Designing a nanobody against a beta-lactamase hydrolase domain-containing protein

The target is a beta-lactamase hydrolase domain-containing protein from Stutzerimonas nitrititolerans.

Target sequence: MDIPIVRHDDAFATTGQLCLHDLDRVVAAGFRSILCNRPDGEGGAEQPGSEALSVRAEQLGLAFAYLPIPSVDVGEDEVRAFARVLELLPKPVLAFCRTGRRSSRLHERYLADFTSYAAPRVQESAC

Starting nanobody, numbered sequentially along the chain: QVQLQESGGGLVQPGGSLRLSCAASGSISDFLVLGWYRQAPGKQREQVATIIGRGSPLYADSVKGRFTISRDNAKNTVYLQMNSLKPEDTAVYYCNAEDVRSGEPDYDSWGQGTQVTVSS

Predicted complex (target, then binder):
């Protein structure tokens, strides 16, 4: 696998666009889940579809979630959804978009908003 | 807030099959989480089968290979096909839909539950 993986902590890493043949190496690297943050169709016909990646991931015993993030300017709703998806997915999780930047930004916002020791604050209910 | 109504529960012998349905009052295509949970007497509610976004299903280890979650977005319905049922599958089964939107505490919808009893 030639795509660089950036490990953020023992539970989460990011990378650029994965192709079907990369998924064997994702398993070999010890990941249990893939999180697709790249909207389908963004890269045109050459972009592997999230459904095809999901089918291959399932065949390999990897969990797969699709949470499309269209830009690095992530909103509060997207960070909240990310936090919930991370809670549900088996760890460690490898997230990707086109280059990994959006997935990394989500995780940075998640750490700032939801894992500071005391104050995951959106007022009351979703956390 | 989407309203959810489960159906399809009942009494079944060990080894039997049931199919649960969860009818939603609105579109289910955009929810973050769709799933089935169950609660046996004296136990905490536990996850059975979950779909996150448009990803592959997650199953509890105790039901893998026996249960299948699916959905029909056109009918706004989520299903749980339960095969090879065991007495330990006896529980009230709840449908769940989550839309984690900002500032709205009621985005997590639950049905009223349907009883599944597996008994010889």
């Amino acid at each position: 696998m030639d795509i660089p993986i950036v490990r953020h902590d023992d539970a989460f890493a990011t990378t650029g666009q994965l192709c079907l043949h990369d998924l064997d190496r994702v398993v070999a690297a010890g990941f249990r889940s893939i999180l697709c943050n790249r909207p389908d169709g963004e890269g045109g016909a050459e972009q592997p579809g999230s459904e095809a990646l999901s089918v291959r991931a399932e065949q390999l015993g990897l969990a797969f979630a699709y949470l499309p993030i269209p830009s690095v300017d992530v909103g509060e709703d997207e960070v909240r959804a990310f936090a919930r998806v991370l809670e549900l997915l088996p760890k460690p999780v490898l997230a990707f978009c086109r280059t990994g930047r959006r997935s990394s930004r989500l995780h940075e916002r998640y750490l700032a908003d939801f894992t500071s020791y005391a104050a995951p604050r959106v007022q009351e209910s979703a956390c | 807030q989407v309203q959810l109504q489960e159906s399809g529960g009942g009494l079944v012998q060990p080894g039997g099959s049931l199919r649960l349905s969860c009818a939603a009052s609105g579109s289910i295509s955009d929810f973050l989480v769709l799933g089935w949970y169950r609660q046996a007497p004296g136990k905490q509610r536990e996850q059975v089968a979950t779909i996150i976004g448009r990803g592959s299903p997650l199953y509890a280890d105790s039901v893998k290979g026996r249960f299948t979650i699916s959905r029909d977005n056109a009918k706004n319905t989520v299903y749980l096909q339960m095969n090879s049922l065991k007495p330990e599958d006896t529980a009230v089964y709840y449908c769940n839909a989550e839309d984690v939107r900002s500032g709205e505490p009621d985005y997590d919808s639950w049905g009223q539950g349907t009883q599944v009893t597996v008994s010889s």

Every structure and binding effect here is a computational prediction, not a measurement.

The starting binder's R54, in CDR2, rests against target Y66, and its V100, in CDR3, meets helix residues R80, A81 and R84. Would R54->G/V100->L strengthen its grip? No, predicted binding stays roughly where it was, and the starting design remains the current lead. G54 has no stable partner and L100 keeps only A81, so the lost contacts may contribute little.

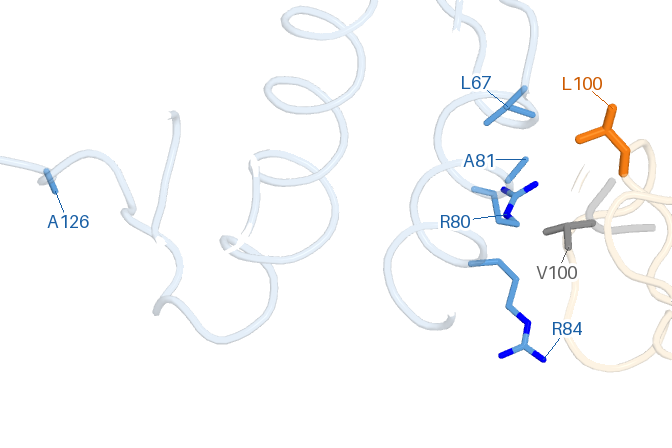
V100->L near target L67, R80, A81 and R84, with the old side chain gray, the new one orange and target residues blue, as in every close-up. Each close-up shows one of several predicted models, with close polar atoms joined by dashes; a bond that most other predictions lack is treated as absent in the text.

Binder S56, in CDR2, touches target E58 and hydrogen-bonds to target S54 and the backbone of F64. What is the predicted effect of S56->F? Negative. The variant cannot be placed reliably on the target. A bulky ring with no hydroxyl probably suits this close, polar spot poorly.

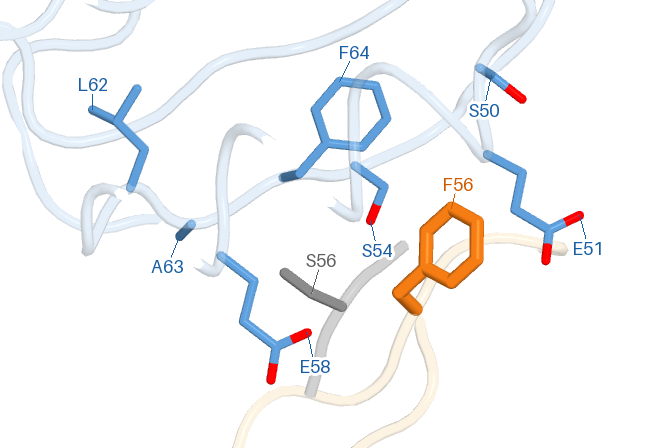
S56->F beside target S54, E58, A63 and F64.

Binder I52, in CDR2, sits against the hydrophobic patch of target A65, V85, L88 and L89. How does the I52->F variant compare with the current lead in predicted affinity? It falls short. F52 keeps these partners except V85, and binder L58 gains target P90 while V100 loses R80. The rigid ring may fit less well than a branched aliphatic chain.

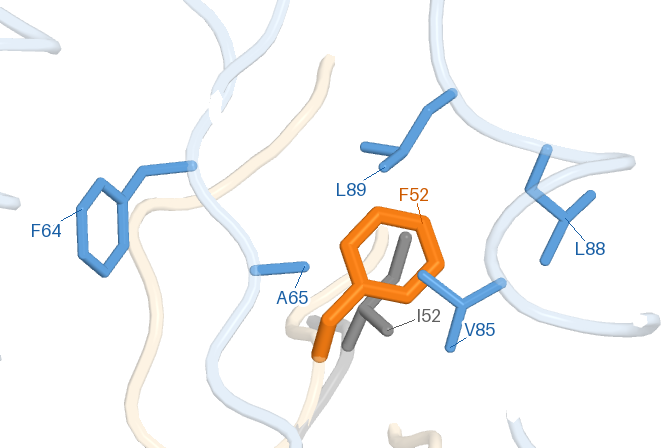
I52->F among target A65, V85, L88 and L89.

Binder V33, in CDR1, touches target L88, and binder R54 leans on Y66. Would V33->A/R54->F tighten the hold? No, it is predicted to weaken it greatly, and no dependable binding arrangement emerges. Alanine may leave a gap beside L88, or phenylalanine may sit badly near Y66, but the paired mutations cannot be judged separately.

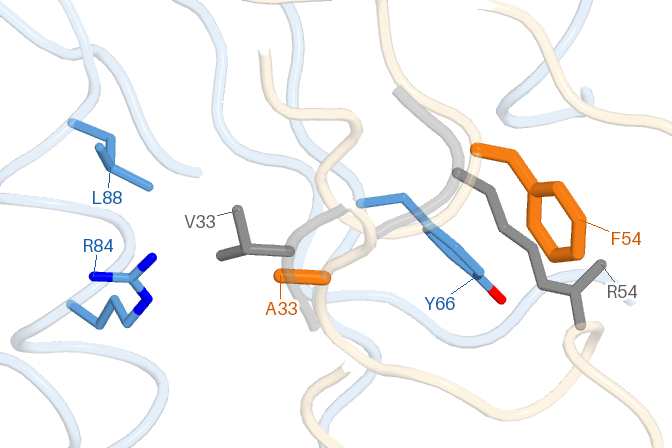
V33->A and R54->F with target Y66, R84 and L88.

Binder G55, in CDR2, only grazes target S54, F64, A65 and Y66. What is the expected effect of G55->I on binding? Strongly negative, with no trustworthy model of the complex. Glycine likely lets the loop turn tightly against the target strand, where isoleucine could crowd the surface or strain the backbone.

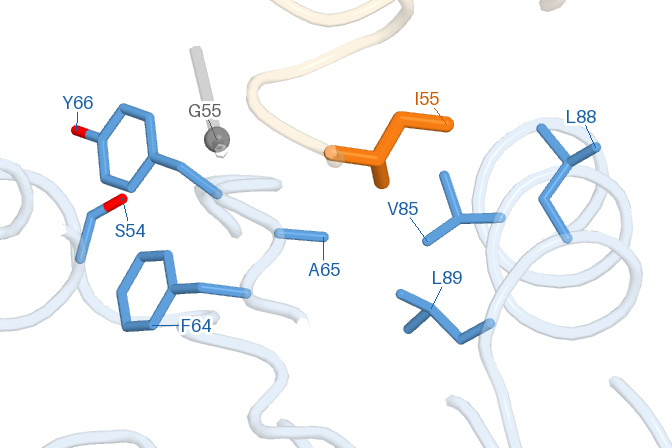
G55->I near target S54, F64, A65 and Y66.

Binder E98, in CDR3, forms a salt bridge with target R84. How does the E98->Y variant compare in predicted affinity? It outperforms the starting design and becomes the current lead. Y98 lies against A81 and R84. Binder L32 now reaches target L67, and S56 and N96 gain hydrogen bonds to target E58 and R84 respectively, although S56 loses its backbone pairing with F64 and V100 loses R80. A ring covering the helix and the arginine's long side chain seems worth more than the exposed charge pair.

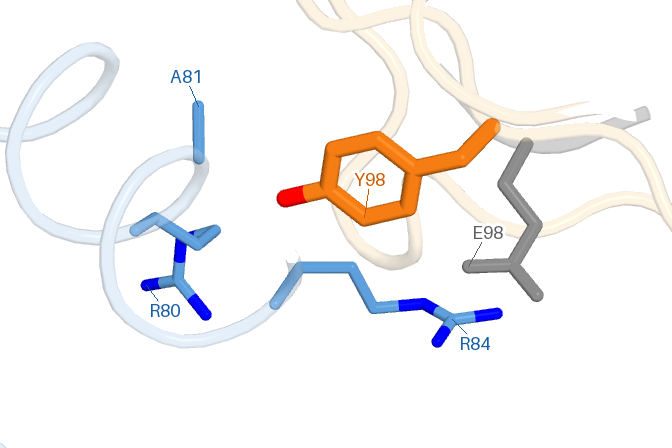
E98->Y beside target R80, A81 and R84.

In this lead, binder R54 forms a salt bridge with target D40 and touches Y66. Would R54->G strengthen binding? No, the prediction hardly moves, and the lead stands. G54 gives up both contacts and makes a backbone hydrogen bond to target S54, suggesting that the arginine side chain is dispensable.

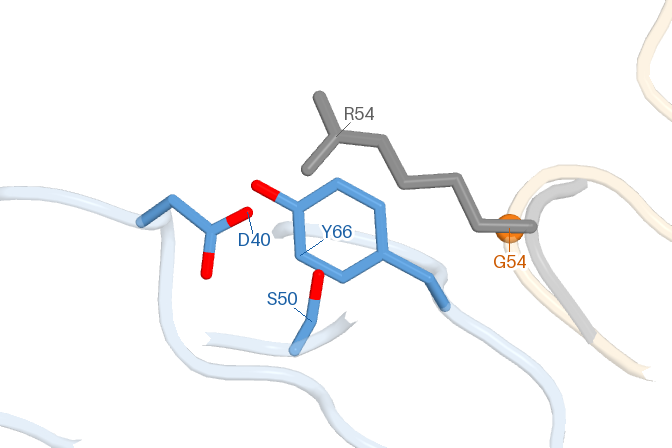
R54->G near target D40, S50 and Y66.

Binder Y98 covers target A81 and R84, while E104, also in CDR3, has no consistent partner. What is the predicted effect of Y98->E/E104->G? Negative. The R84 salt bridge and the backbone pairing with F64 return, but the contacts that L32, S56 and N96 gained with the tyrosine disappear. G104 has no stable partner either. This mirrors the earlier single mutation at 98, so losing the ring is the likely cause.

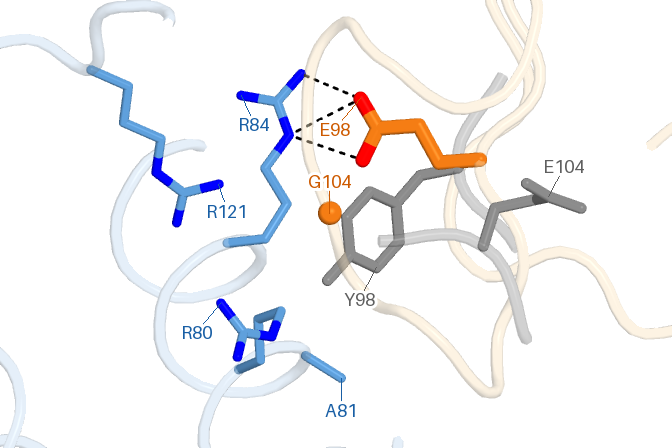
Y98->E and E104->G with target R80, A81 and R84.

Binder R54 meets target D40 and Y66, and binder L58, in CDR2, touches A63. Where does R54->A/L58->G stand against the current lead in expected affinity? Far below it, without a credible placement on the target. Since position 54 tolerates even glycine, suspicion falls on the loss of leucine's hydrophobic bulk and backbone support, though L58->G is not tested alone.

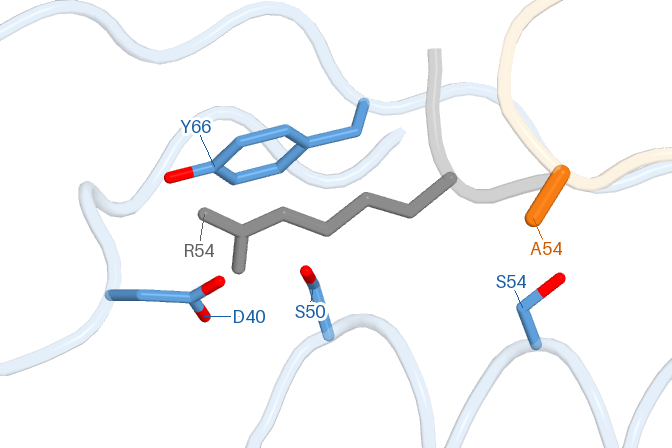
R54->A near target D40, S54 and Y66.

Binder I52 still contacts target A65, V85, L88 and L89. Would I52->L improve the grip? No, modelled binding is about the same, so isoleucine stays. L52 keeps all but V85, while binder Y107 settles against target D77 and binder L58 leaves A63. Phenylalanine also lost V85, so its poorer showing more likely reflects size or shape than that contact.

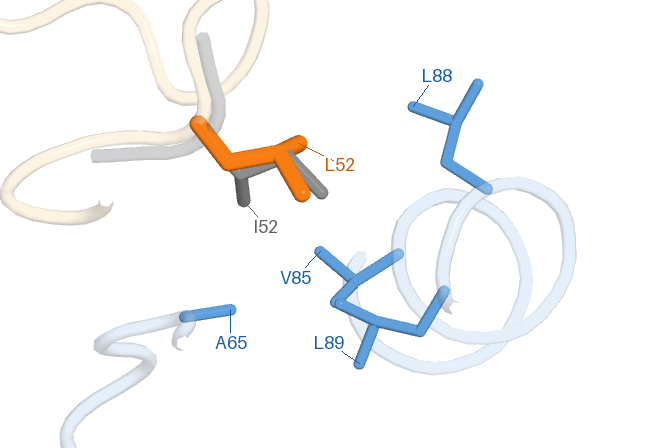
I52->L among target A65, V85, L88 and L89.

Binder S56 hydrogen-bonds to target E58, and Y107, in CDR3, hydrogen-bonds to D77 and touches R80. What is the predicted effect of S56->R/Y107->W? Negative. R56 forms salt bridges with target E51 and E58 and touches target S54, but W107 finds no lasting partner, L32 loses L67 and Y98 loses A81. Either mutation could be responsible, and the new charge pairs apparently do not offset the losses.

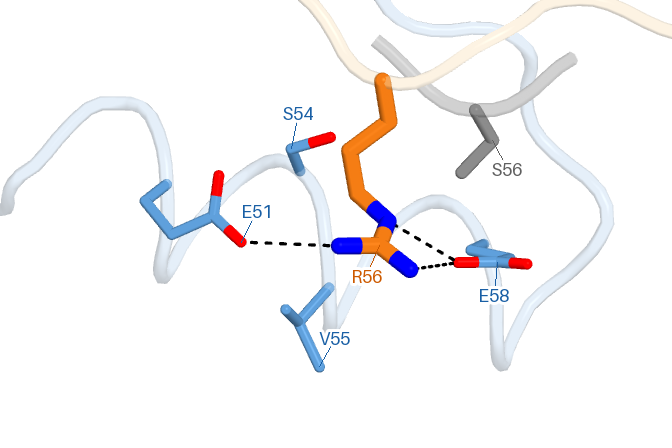
S56->R beside target E51, S54 and E58.

Binder V100 now touches only target A81. How does the V100->F variant compare with the current lead? It outperforms it in predicted affinity and takes its place. F100 reaches L67, D77 and E78 as well as A81. The broad ring probably fills a space between the target's strand and helix that valine, and the leucine tried earlier, leave open.

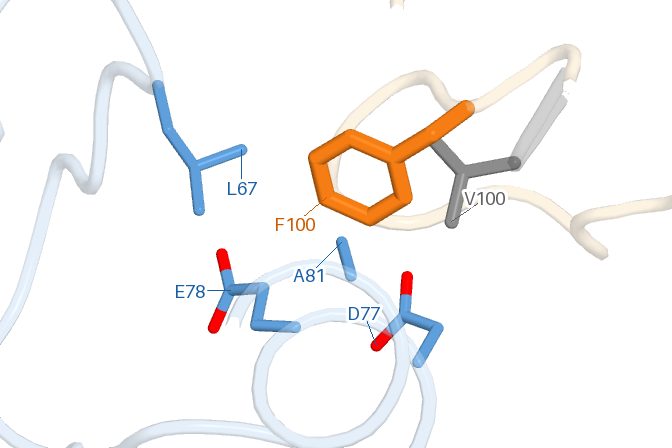
V100->F among target L67, D77, E78 and A81.

With binder F100 nestled among target L67, D77, E78 and A81, would F100->N strengthen the hold? No, it is predicted to weaken it, and phenylalanine stays. N100 retains only A81, although binder V33 gains target R84 and T50 gains L88. Despite the acidic neighbours, this site appears to reward a large nonpolar surface over a small polar group.

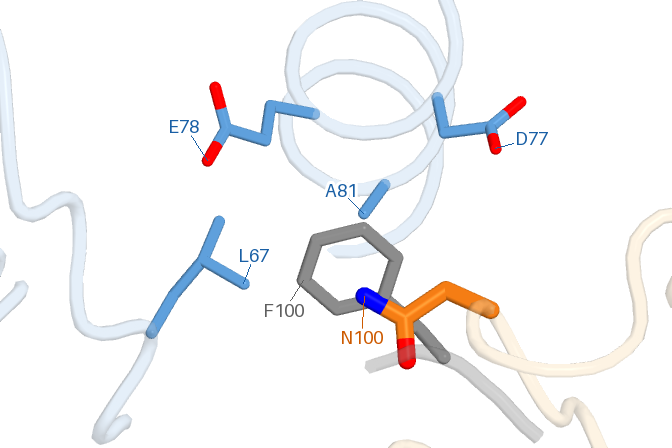
F100->N among target L67, D77, E78 and A81.

Binder V33 touches target L88, while P57, in CDR2, has no regular partner. What is the computed effect of V33->I/P57->T on binding? Positive, and both mutations enter the current lead. I33 spans R84 and L88, while T57 remains without stable contacts. Binder T50 meets L88, and S56 touches A63 and regains backbone pairing with F64, though I52 loses V85 and L89 and binder R54 loses a backbone hydrogen bond to target S54. Isoleucine may fill more space while removing proline lets CDR2 resettle, but neither can be credited alone.

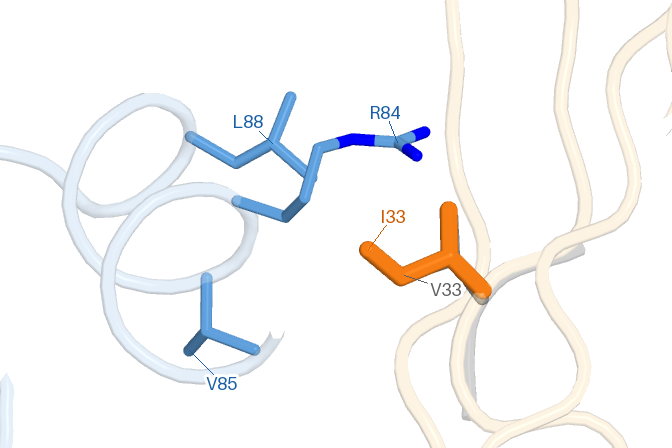
V33->I beside target R84, V85 and L88.

Binder L58 now lies against target L88 and L89. How does the L58->M variant measure up in predicted affinity? It falls far short of the current lead. M58 contacts A63 and P90 instead. Binder T50 loses L88, S102 loses its hydrogen bond to E78 and D106 its contact with D77, while L32 gains A81 and Y107 hydrogen-bonds to D77. Leucine's branched shape may help seat the whole binder, though the contacts do not fully explain so large a drop.

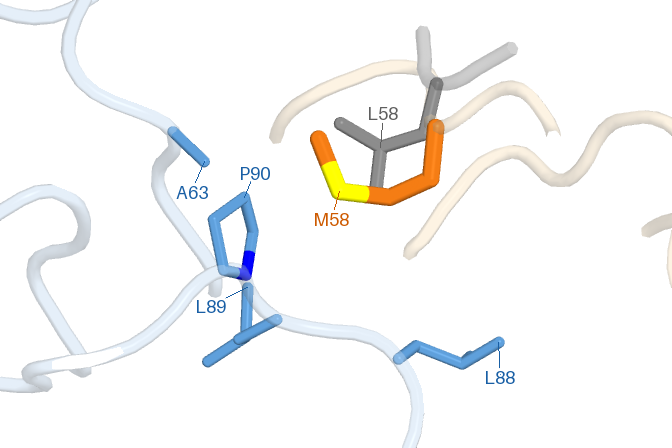
L58->M near target A63, L88, L89 and P90.

Binder R54 still pairs with target D40 and rests on Y66. Would R54->L strengthen the grip? No, predicted binding is essentially unchanged, and arginine stays. L54 has no persistent contact, and binder I52 regains target L89. As with glycine, losing the salt bridge seems to cost little.

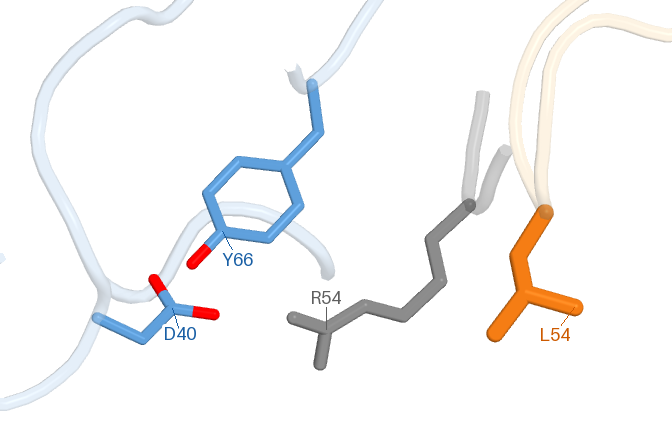
R54->L near target D40 and Y66.

The best design overall carries V33->I/P57->T/E98->Y/V100->F. Its predicted binding is far better than the starting nanobody's, and its interface is modelled with confidence.

Final sequence: QVQLQESGGGLVQPGGSLRLSCAASGSISDFLILGWYRQAPGKQREQVATIIGRGSTLYADSVKGRFTISRDNAKNTVYLQMNSLKPEDTAVYYCNAYDFRSGEPDYDSWGQGTQVTVSS

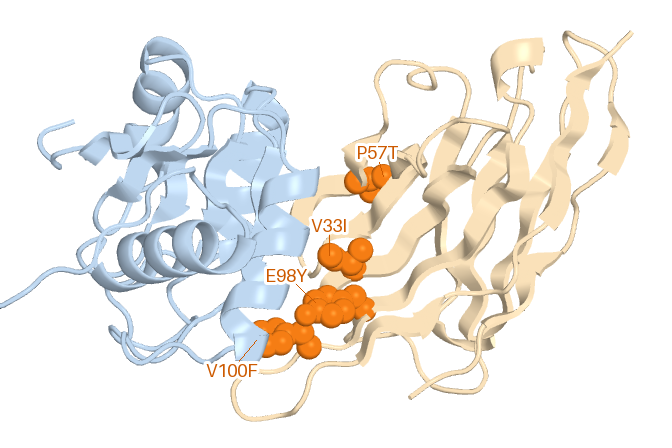
The whole final complex, with the target pale blue, the binder pale orange and side chains that differ from the start as orange spheres.

The predictions favor a binder that covers the target's helix from D77 to L88 and the neighbouring strand from A63 to L67 with well-fitted, largely nonpolar side chains. The clearest gains come from aromatic rings in CDR3: tyrosine at binder 98 against A81 and R84, and phenylalanine at 100 among L67, D77, E78 and A81. Around target L88 they favor branched aliphatic residues: isoleucine or leucine at binder 52, leucine at 58, and isoleucine at 33, whose benefit is seen only together with T57.

Where CDR2 meets the strand, the models favor small residues, with glycine at binder 55 and serine at 56 to hydrogen-bond with target F64 and E58. Polar contacts complete the final interface, with binder N96 and D108 engaging target R84, S102 engaging E78 and D106 engaging R80. Binder position 54 accepts arginine, glycine or leucine about equally.

The predictions argue against bulk at binder 55 or 56, phenylalanine at 52, methionine at 58 and a small polar residue at 100. Shrinking 33 or 58 also looks risky, though each is tried only alongside another mutation. Above all, they do not favor giving up a well-seated ring to gain a salt bridge.